Designing a nanobody against a DUF3942 domain-containing protein

The target is a DUF3942 domain-containing protein from Cytobacillus, possibly represented here by a single domain. Its binding site spans several strands and adjoining loops, where lysine and arginine side chains lie among hydrophobic, polar and acidic ones.

Target sequence: MNREEVVSKIRKNVADKDKELIIKCFEDLRYSSIYFYHLELDLKAKYDDLEFKNEIYHFFSLRLKENILRVTVDQEFKRIYVNKASNSGVERIDEIAVINGKLICDKGEFSLNQVNEYLSDCYAMLFTS

Starting nanobody (VHH) sequence: EVQLVESGGGLVQPGGSLRLSCAASGGTSSTLEMGWFRQAPGKEREFVAAILWIDFDIAYADSVKGRFTISADNSKNTAYLQMNSLKPEDTAVYYCAKLDGRRWRDWGQGTLVTVSS

Here is the predicted structure of the unmutated complex.
């Protein structure tokens, strides 16, 4: 095996591991959002128009009234985009990528606790009235 | 690279209706993440409506909700904005754009809508 072949195999192995990290991150975000969706139903909340939708390996969204949390993964599984859609348009909340084998978002190393920030960004104003 | 062309603008009386089209070409994506924006003279471009998934992820600015309807036909690679009950304040150049996950891109040239008696 020559040097170029060794380098190519190492790069493929790293890319496969990075892809697995992105896929797991997306699924963790999805399950956390499904958990929030079910919790609201159980609490008999005033959010009777809460809706959840997903497309496997593409996106999931959680709509409460006119506010949508939408999380999208790109076709190459390199990036996750976190957006809010509302009467103000579509705003970027966060972007998650793998850098040096770690999940990195706007605040630094990604933690699943970021889901609380995403939910707060999208829905905080609905909770203050 | 996607190219977007708006059409359907024109002069209409208050209370009238227009249907705008945004035809996409040059792309291969069947996923339609499209938005309509408008800019009146001397004002900043403002959001009108977005369709991020057919029948579900649709958002409207408060000023147009109930009067405007965004839709899409993936077989024609075209998004539509049905504008009813038009008011003079709806007068603007209307632009469509495509969302690339991060930002709005591939802006069209715009189509002028004038609502005047």

All structures and binding changes described here are computed predictions, not experimental observations. Residues are numbered sequentially along each chain, without an antibody numbering scheme. Each variant is made from, and compared with, the best design so far.

1. Leu52Tyr + Gly101Ser alters two nanobody loops. In CDR2, Leu52 rests against target Arg70 and Val90 and makes a backbone hydrogen bond to Arg70; in CDR3, Gly101 makes one to target Asn83. The pair appears highly detrimental to predicted binding. The variant cannot be placed reliably on the target, so crowding by the larger side chains is only a conjecture.

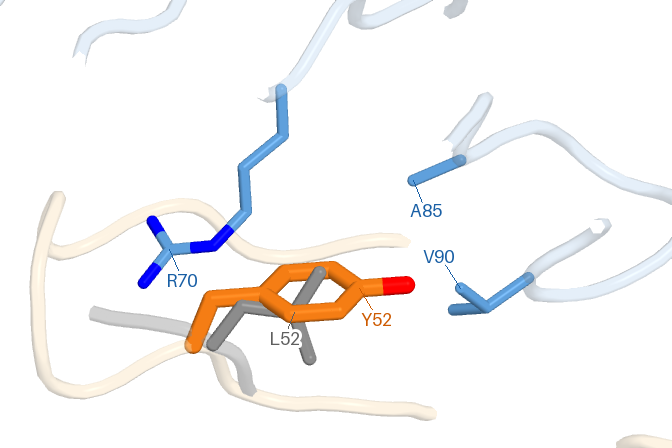
Leu52Tyr overlaid on the earlier pose, with the old side chain gray, the new one orange, and target Arg70, Ala85 and Val90 blue. Each close-up shows one of several predicted models, with close polar atoms joined by dashes; the discussion ignores those that don't recur across predictions.

2. Phe56Asp + Asp57Glu changes neighbours in CDR2. Phe56 lies against target Glu51 and Lys53, with a backbone hydrogen bond to Arg63. Asp57 forms a salt bridge with target Arg70, hydrogen-bonds to Ser61 and touches Ile68. Upon mutation, the complex is predicted to form less readily. No dependable pose emerges, but extra negative charge seems insufficient in itself to suit this basic patch.

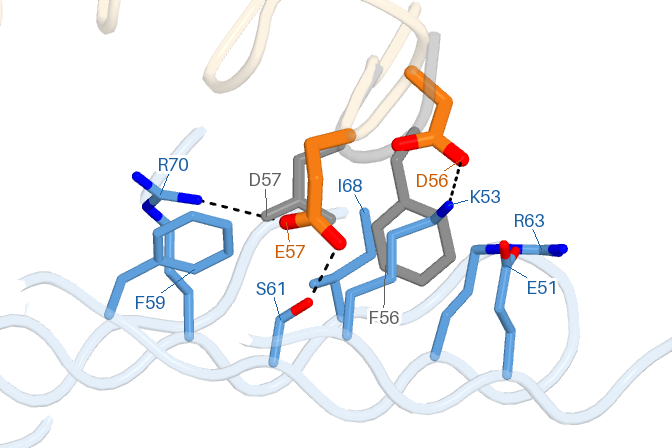
Phe56Asp + Asp57Glu with target Lys53, Ser61, Arg63 and Arg70.

3. Asp57Phe + Ile58Val removes the carboxylate paired with target Arg70 and shortens CDR2's Ile58, which has a backbone hydrogen bond to target Arg63. Computed binding is essentially unaltered, and the starting design is retained. The nanobody shifts: Phe57 lies against target Ile68, Arg70 and Ala85, Val58 has no lasting contact, and the nanobody's Glu33 switches its salt bridge from target Arg70 to Arg92. New packing may offset the lost polar contacts.

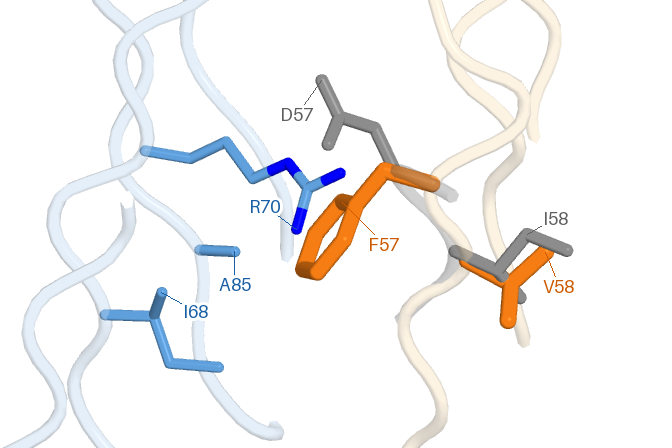
Asp57Phe + Ile58Val, with the old binder overlaid on the new pose, beside target Ile68, Arg70 and Ala85.

4. Asp57Asn + Ala59His neutralizes the same carboxylate and enlarges a CDR2 alanine that grazes target Ala85 and Ser86. Predicted affinity is greatly reduced. The new contacts are uncertain; losing the charge without compensating packing could be responsible, as could the histidine's bulk.

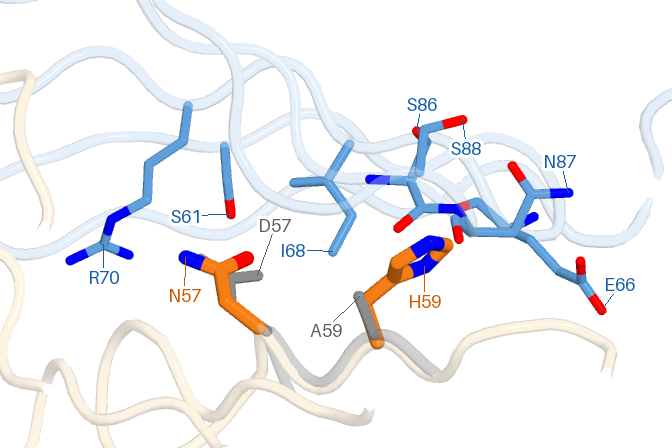
Asp57Asn + Ala59His overlaid on the earlier pose, with target Ser61, Ile68, Arg70 and Ser86.

5. Trp53Gly + Arg105Ser removes a CDR2 ring that leans on target Glu55, His58 and Phe59, and a CDR3 arginine with no stable partner. The pair appears beneficial to predicted binding and is carried forward. Gly53 only brushes target Arg70, Ser105 stays unengaged, and the nanobody's Phe56 loses its packing against target Lys53. These contacts do not explain the gain, though glycine may let the loop settle more comfortably.

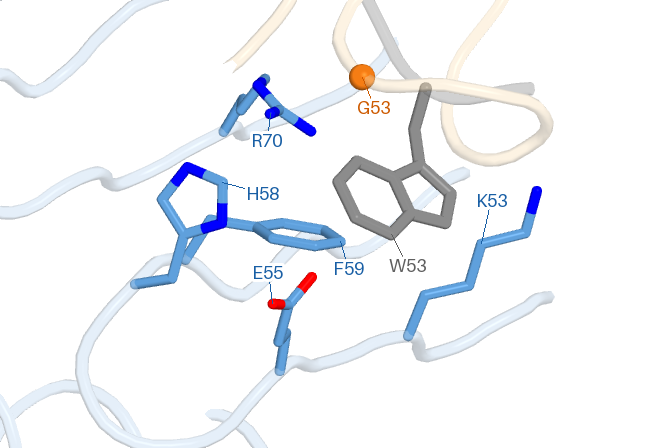
Trp53Gly with target Glu55, His58, Phe59 and Arg70.

6. Phe56Tyr + Gly101Asp adds a hydroxyl to Phe56, which now rests on target Phe59 and has a backbone hydrogen bond to Lys53, and replaces the glycine bonded to target Asn83. Upon these mutations, the modelled complex forms far less readily. With no trustworthy pose, the cost cannot be assigned to either change.

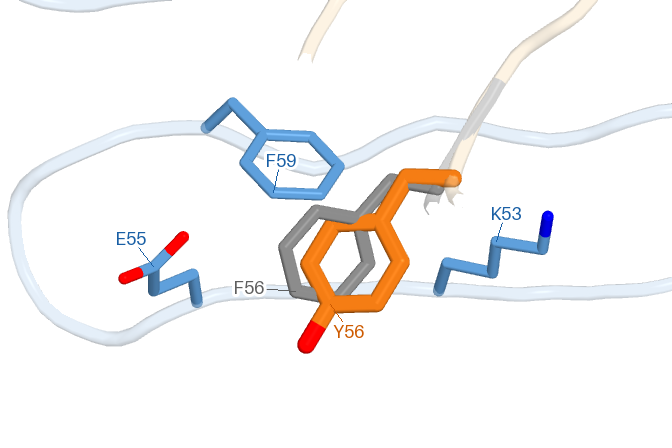
Phe56Tyr with target Lys53, Glu55 and Phe59.

7. Ile58Gln + Arg102Tyr changes the residue bonded to target Arg63 and a CDR3 arginine that pairs with target Glu95 but sits near the like-charged Arg79. Weaker binding is computed for this variant. Gln58 keeps the backbone bond, while Tyr102 lies against target Tyr81 and Arg92. The ring may not repay the lost salt bridge, or glutamine may suit position 58 poorly.

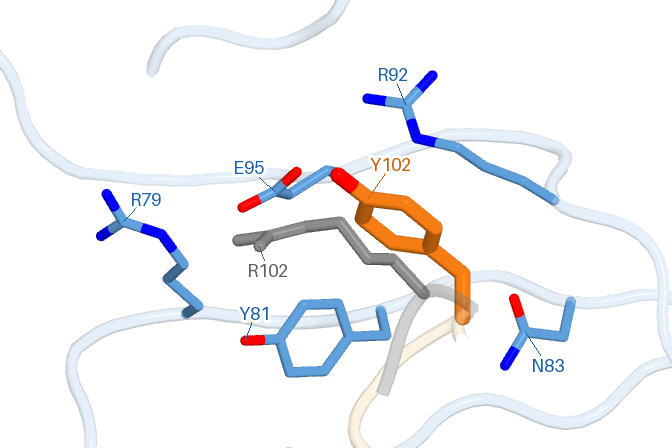
Arg102Tyr with target Arg79, Tyr81, Arg92 and Glu95.

8. Leu52Ile + Asp57Gln alters two partners of target Arg70: the leucine lying against it and the aspartate balancing its charge. Expected affinity falls sharply. No reliable arrangement is found, but disturbing both shape and charge around this arginine is a plausible cause.

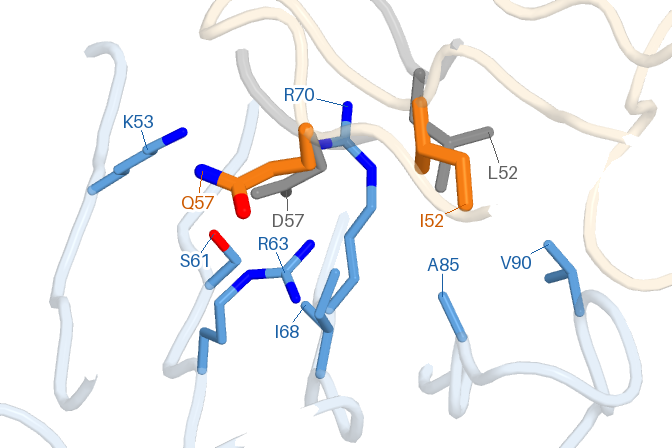
Leu52Ile + Asp57Gln overlaid on the earlier pose, with target Ser61, Ile68, Arg70 and Val90.

9. Thr31Asn + Asp57Glu replaces a CDR1 threonine that skims target His58 and lengthens the aspartate engaging target Ser61 and Arg70. The combination appears severely detrimental to modelled binding, and its pose is unresolved. Both variants containing Glu57 fare poorly, suggesting that reach matters as well as charge, although neither isolates the mutation.

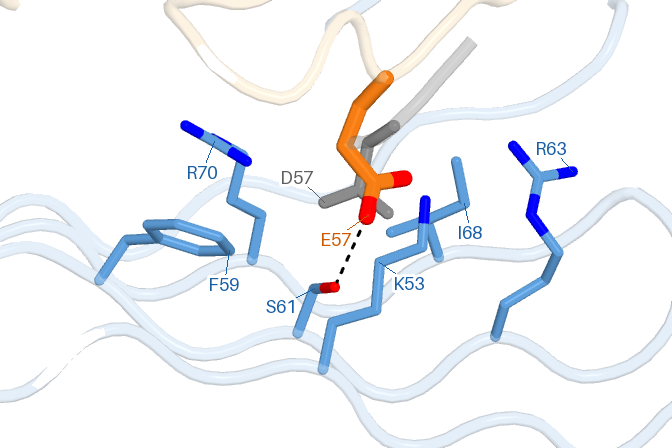
Asp57Glu with target Lys53, Ser61, Ile68 and Arg70.

10. Phe56Tyr + Gly101Ile changes the phenylalanine contacting target Lys53 and Phe59, and the glycine bonded to target Asn83. The complex is then predicted to form much less readily. Tyr56 holds no consistent contact, and Ile101 merely grazes target Arg92 and Glu95. The loss of both backbone hydrogen bonds probably contributes.

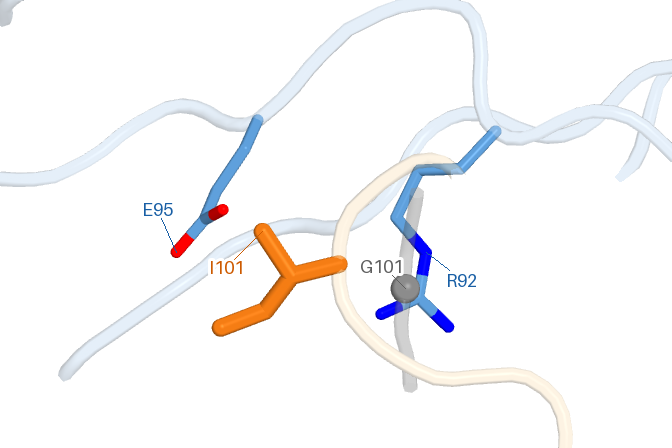
Gly101Ile, with the old binder overlaid on the new pose, beside target Arg92 and Glu95.

11. Leu52Phe + Phe56Gly enlarges the leucine against target Arg70 and Val90 and removes the ring against target Phe59. Computed binding is far weaker, with no credible placement of the nanobody. As with tyrosine earlier, an aromatic ring may fit position 52 badly, though added flexibility at position 56 could also matter.

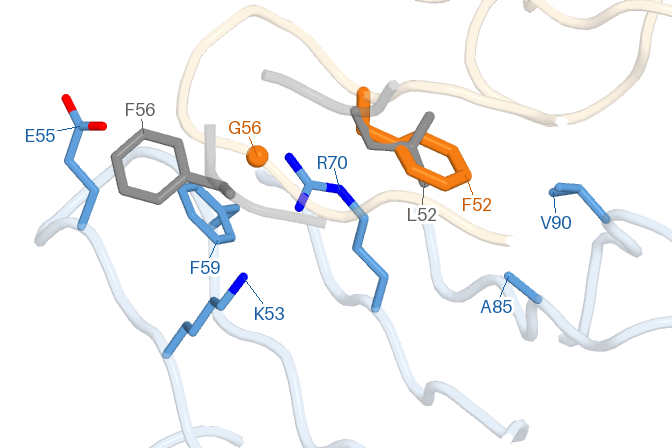
Leu52Phe + Phe56Gly with target Lys53, Phe59, Arg70 and Val90.

12. Ile54Gly + Phe56Ser + Ile58Thr replaces three hydrophobic CDR2 residues. Ile54 has no regular partner, Phe56 contacts target Lys53 and Phe59, and Ile58 bonds to target Arg63. Predicted affinity improves, and all three mutations are kept. Ser56 and Thr58 preserve the backbone hydrogen bonds to target Lys53 and Arg63, respectively. The ring's packing seems dispensable here, and smaller or more polar residues may better suit the charged surroundings.

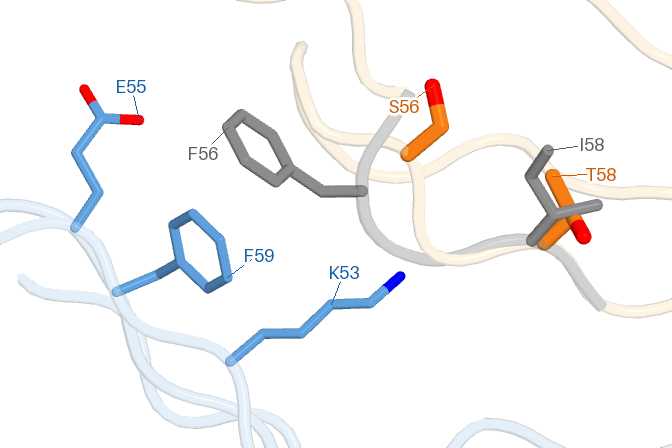
Phe56Ser + Ile58Thr with target Lys53, Glu55 and Phe59.

13. Thr58Tyr + Gly101Lys puts large side chains at positions with backbone hydrogen bonds to target Arg63 and Asn83. This appears strongly detrimental to predicted binding. Tyr58 retains its bond, but the backbone bond of Lys101 goes to target Arg92, and the nanobody's Arg102 loses its salt bridge with target Glu95. Lysine may displace CDR3 on this already basic surface.

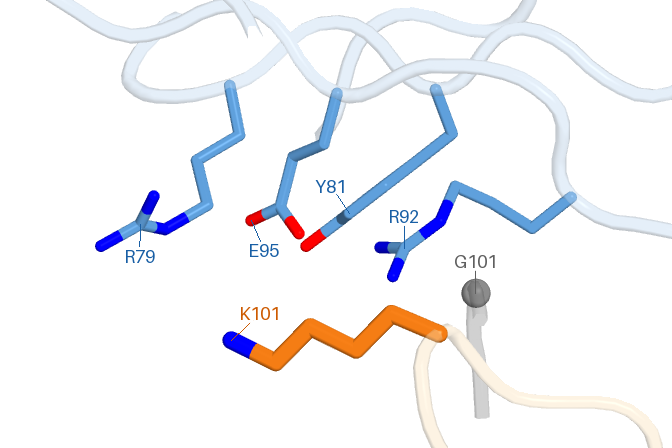
Gly101Lys, with the old binder overlaid on the new pose, beside target Arg79, Tyr81, Arg92 and Glu95.

14. Met34Ile + Arg102Asn changes a CDR1 methionine without sustained target contact and the arginine that touches target Tyr81, pairs with Glu95 and lies near Arg79. Upon mutation, the modelled complex forms more readily, making this the best design so far. Ile34 remains unengaged, Asn102 nestles against target Tyr81 and Arg92, and the nanobody's Leu99 now reaches target Val90. Reduced repulsion and added packing may outweigh the lost salt bridge. Tyrosine also removed this charge, so asparagine's smaller size or the accompanying mutations presumably make the difference.

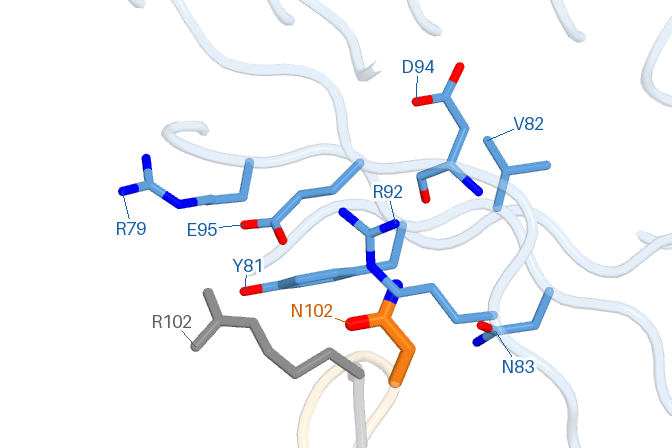
Arg102Asn with target Arg79, Tyr81, Arg92 and Glu95.

15. Ala59Leu + Gly101Ser enlarges the alanine brushing target Ser86 and the glycine bonded to target Asn83. Much weaker binding is computed, and neither mutation is kept. Leu59 meets target Ala85 and Ser86, while Ser101 keeps the bond and touches target Tyr81. However, the nanobody's Asp57 loses its salt bridge with target Arg70, and its Asp62 loses packing against target Asn87. The extra bulk may pry these contacts apart.

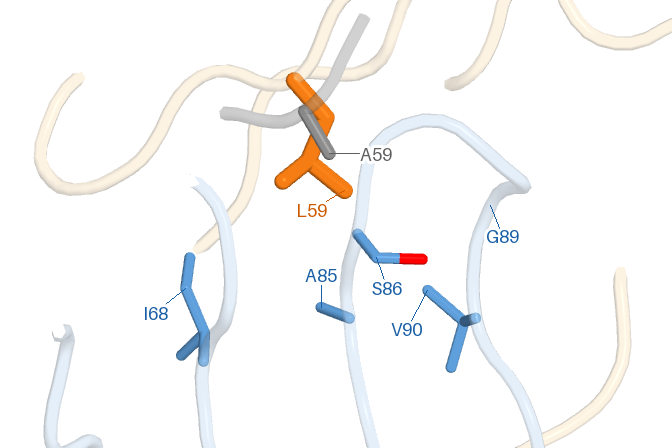
Ala59Leu with target Ile68, Ala85, Ser86 and Val90.

The best design overall is variant 14, which carries Met34Ile + Trp53Gly + Ile54Gly + Phe56Ser + Ile58Thr + Arg102Asn + Arg105Ser. It is predicted to bind far better than the starting nanobody, and its interface is modelled with confidence.

Final sequence: EVQLVESGGGLVQPGGSLRLSCAASGGTSSTLEIGWFRQAPGKEREFVAAILGGDSDTAYADSVKGRFTISADNSKNTAYLQMNSLKPEDTAVYYCAKLDGNRWSDWGQGTLVTVSS

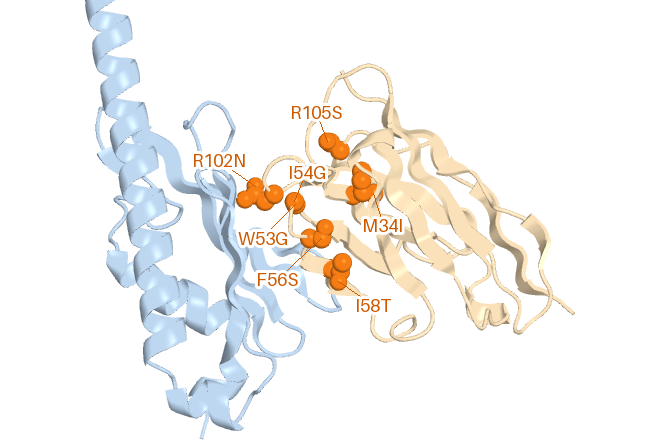
The final complex, with the target pale blue, the nanobody pale orange, and side chains that differ from the start as orange spheres.

The predictions favor a binder that surrounds target Arg70 with two acids, Glu33 and Asp57, and the aliphatic Leu52. Asp57 also engages target Lys53, Ser61 and Ile68. Around it, the favored CDR2 has glycines at 53 and 54 and small polar residues at 56 and 58, which make backbone hydrogen bonds to target Lys53 and Arg63. The binder's hydrophobic Leu52, Leu99 and Trp104 gather on target Val90, while Gly101 bonds to target Asn83 and a compact, neutral Asn102 meets target Tyr81 and Arg92. In the framework, never varied here, Phe47 covers the target loop from Asn87 to Gly89, Asp62 bonds to target Asn87, and Lys65 pairs with target Glu66.

The predictions disfavor adding a side chain at binder position 101, replacing Leu52, enlarging Ala59, placing tyrosine at 56, or exchanging Asp57 for glutamate or an amide. Phenylalanine at 57 is tolerated with a shifted pose, but without evident gain. Because every mutation is tested alongside others, these preferences are inferences from recurring patterns.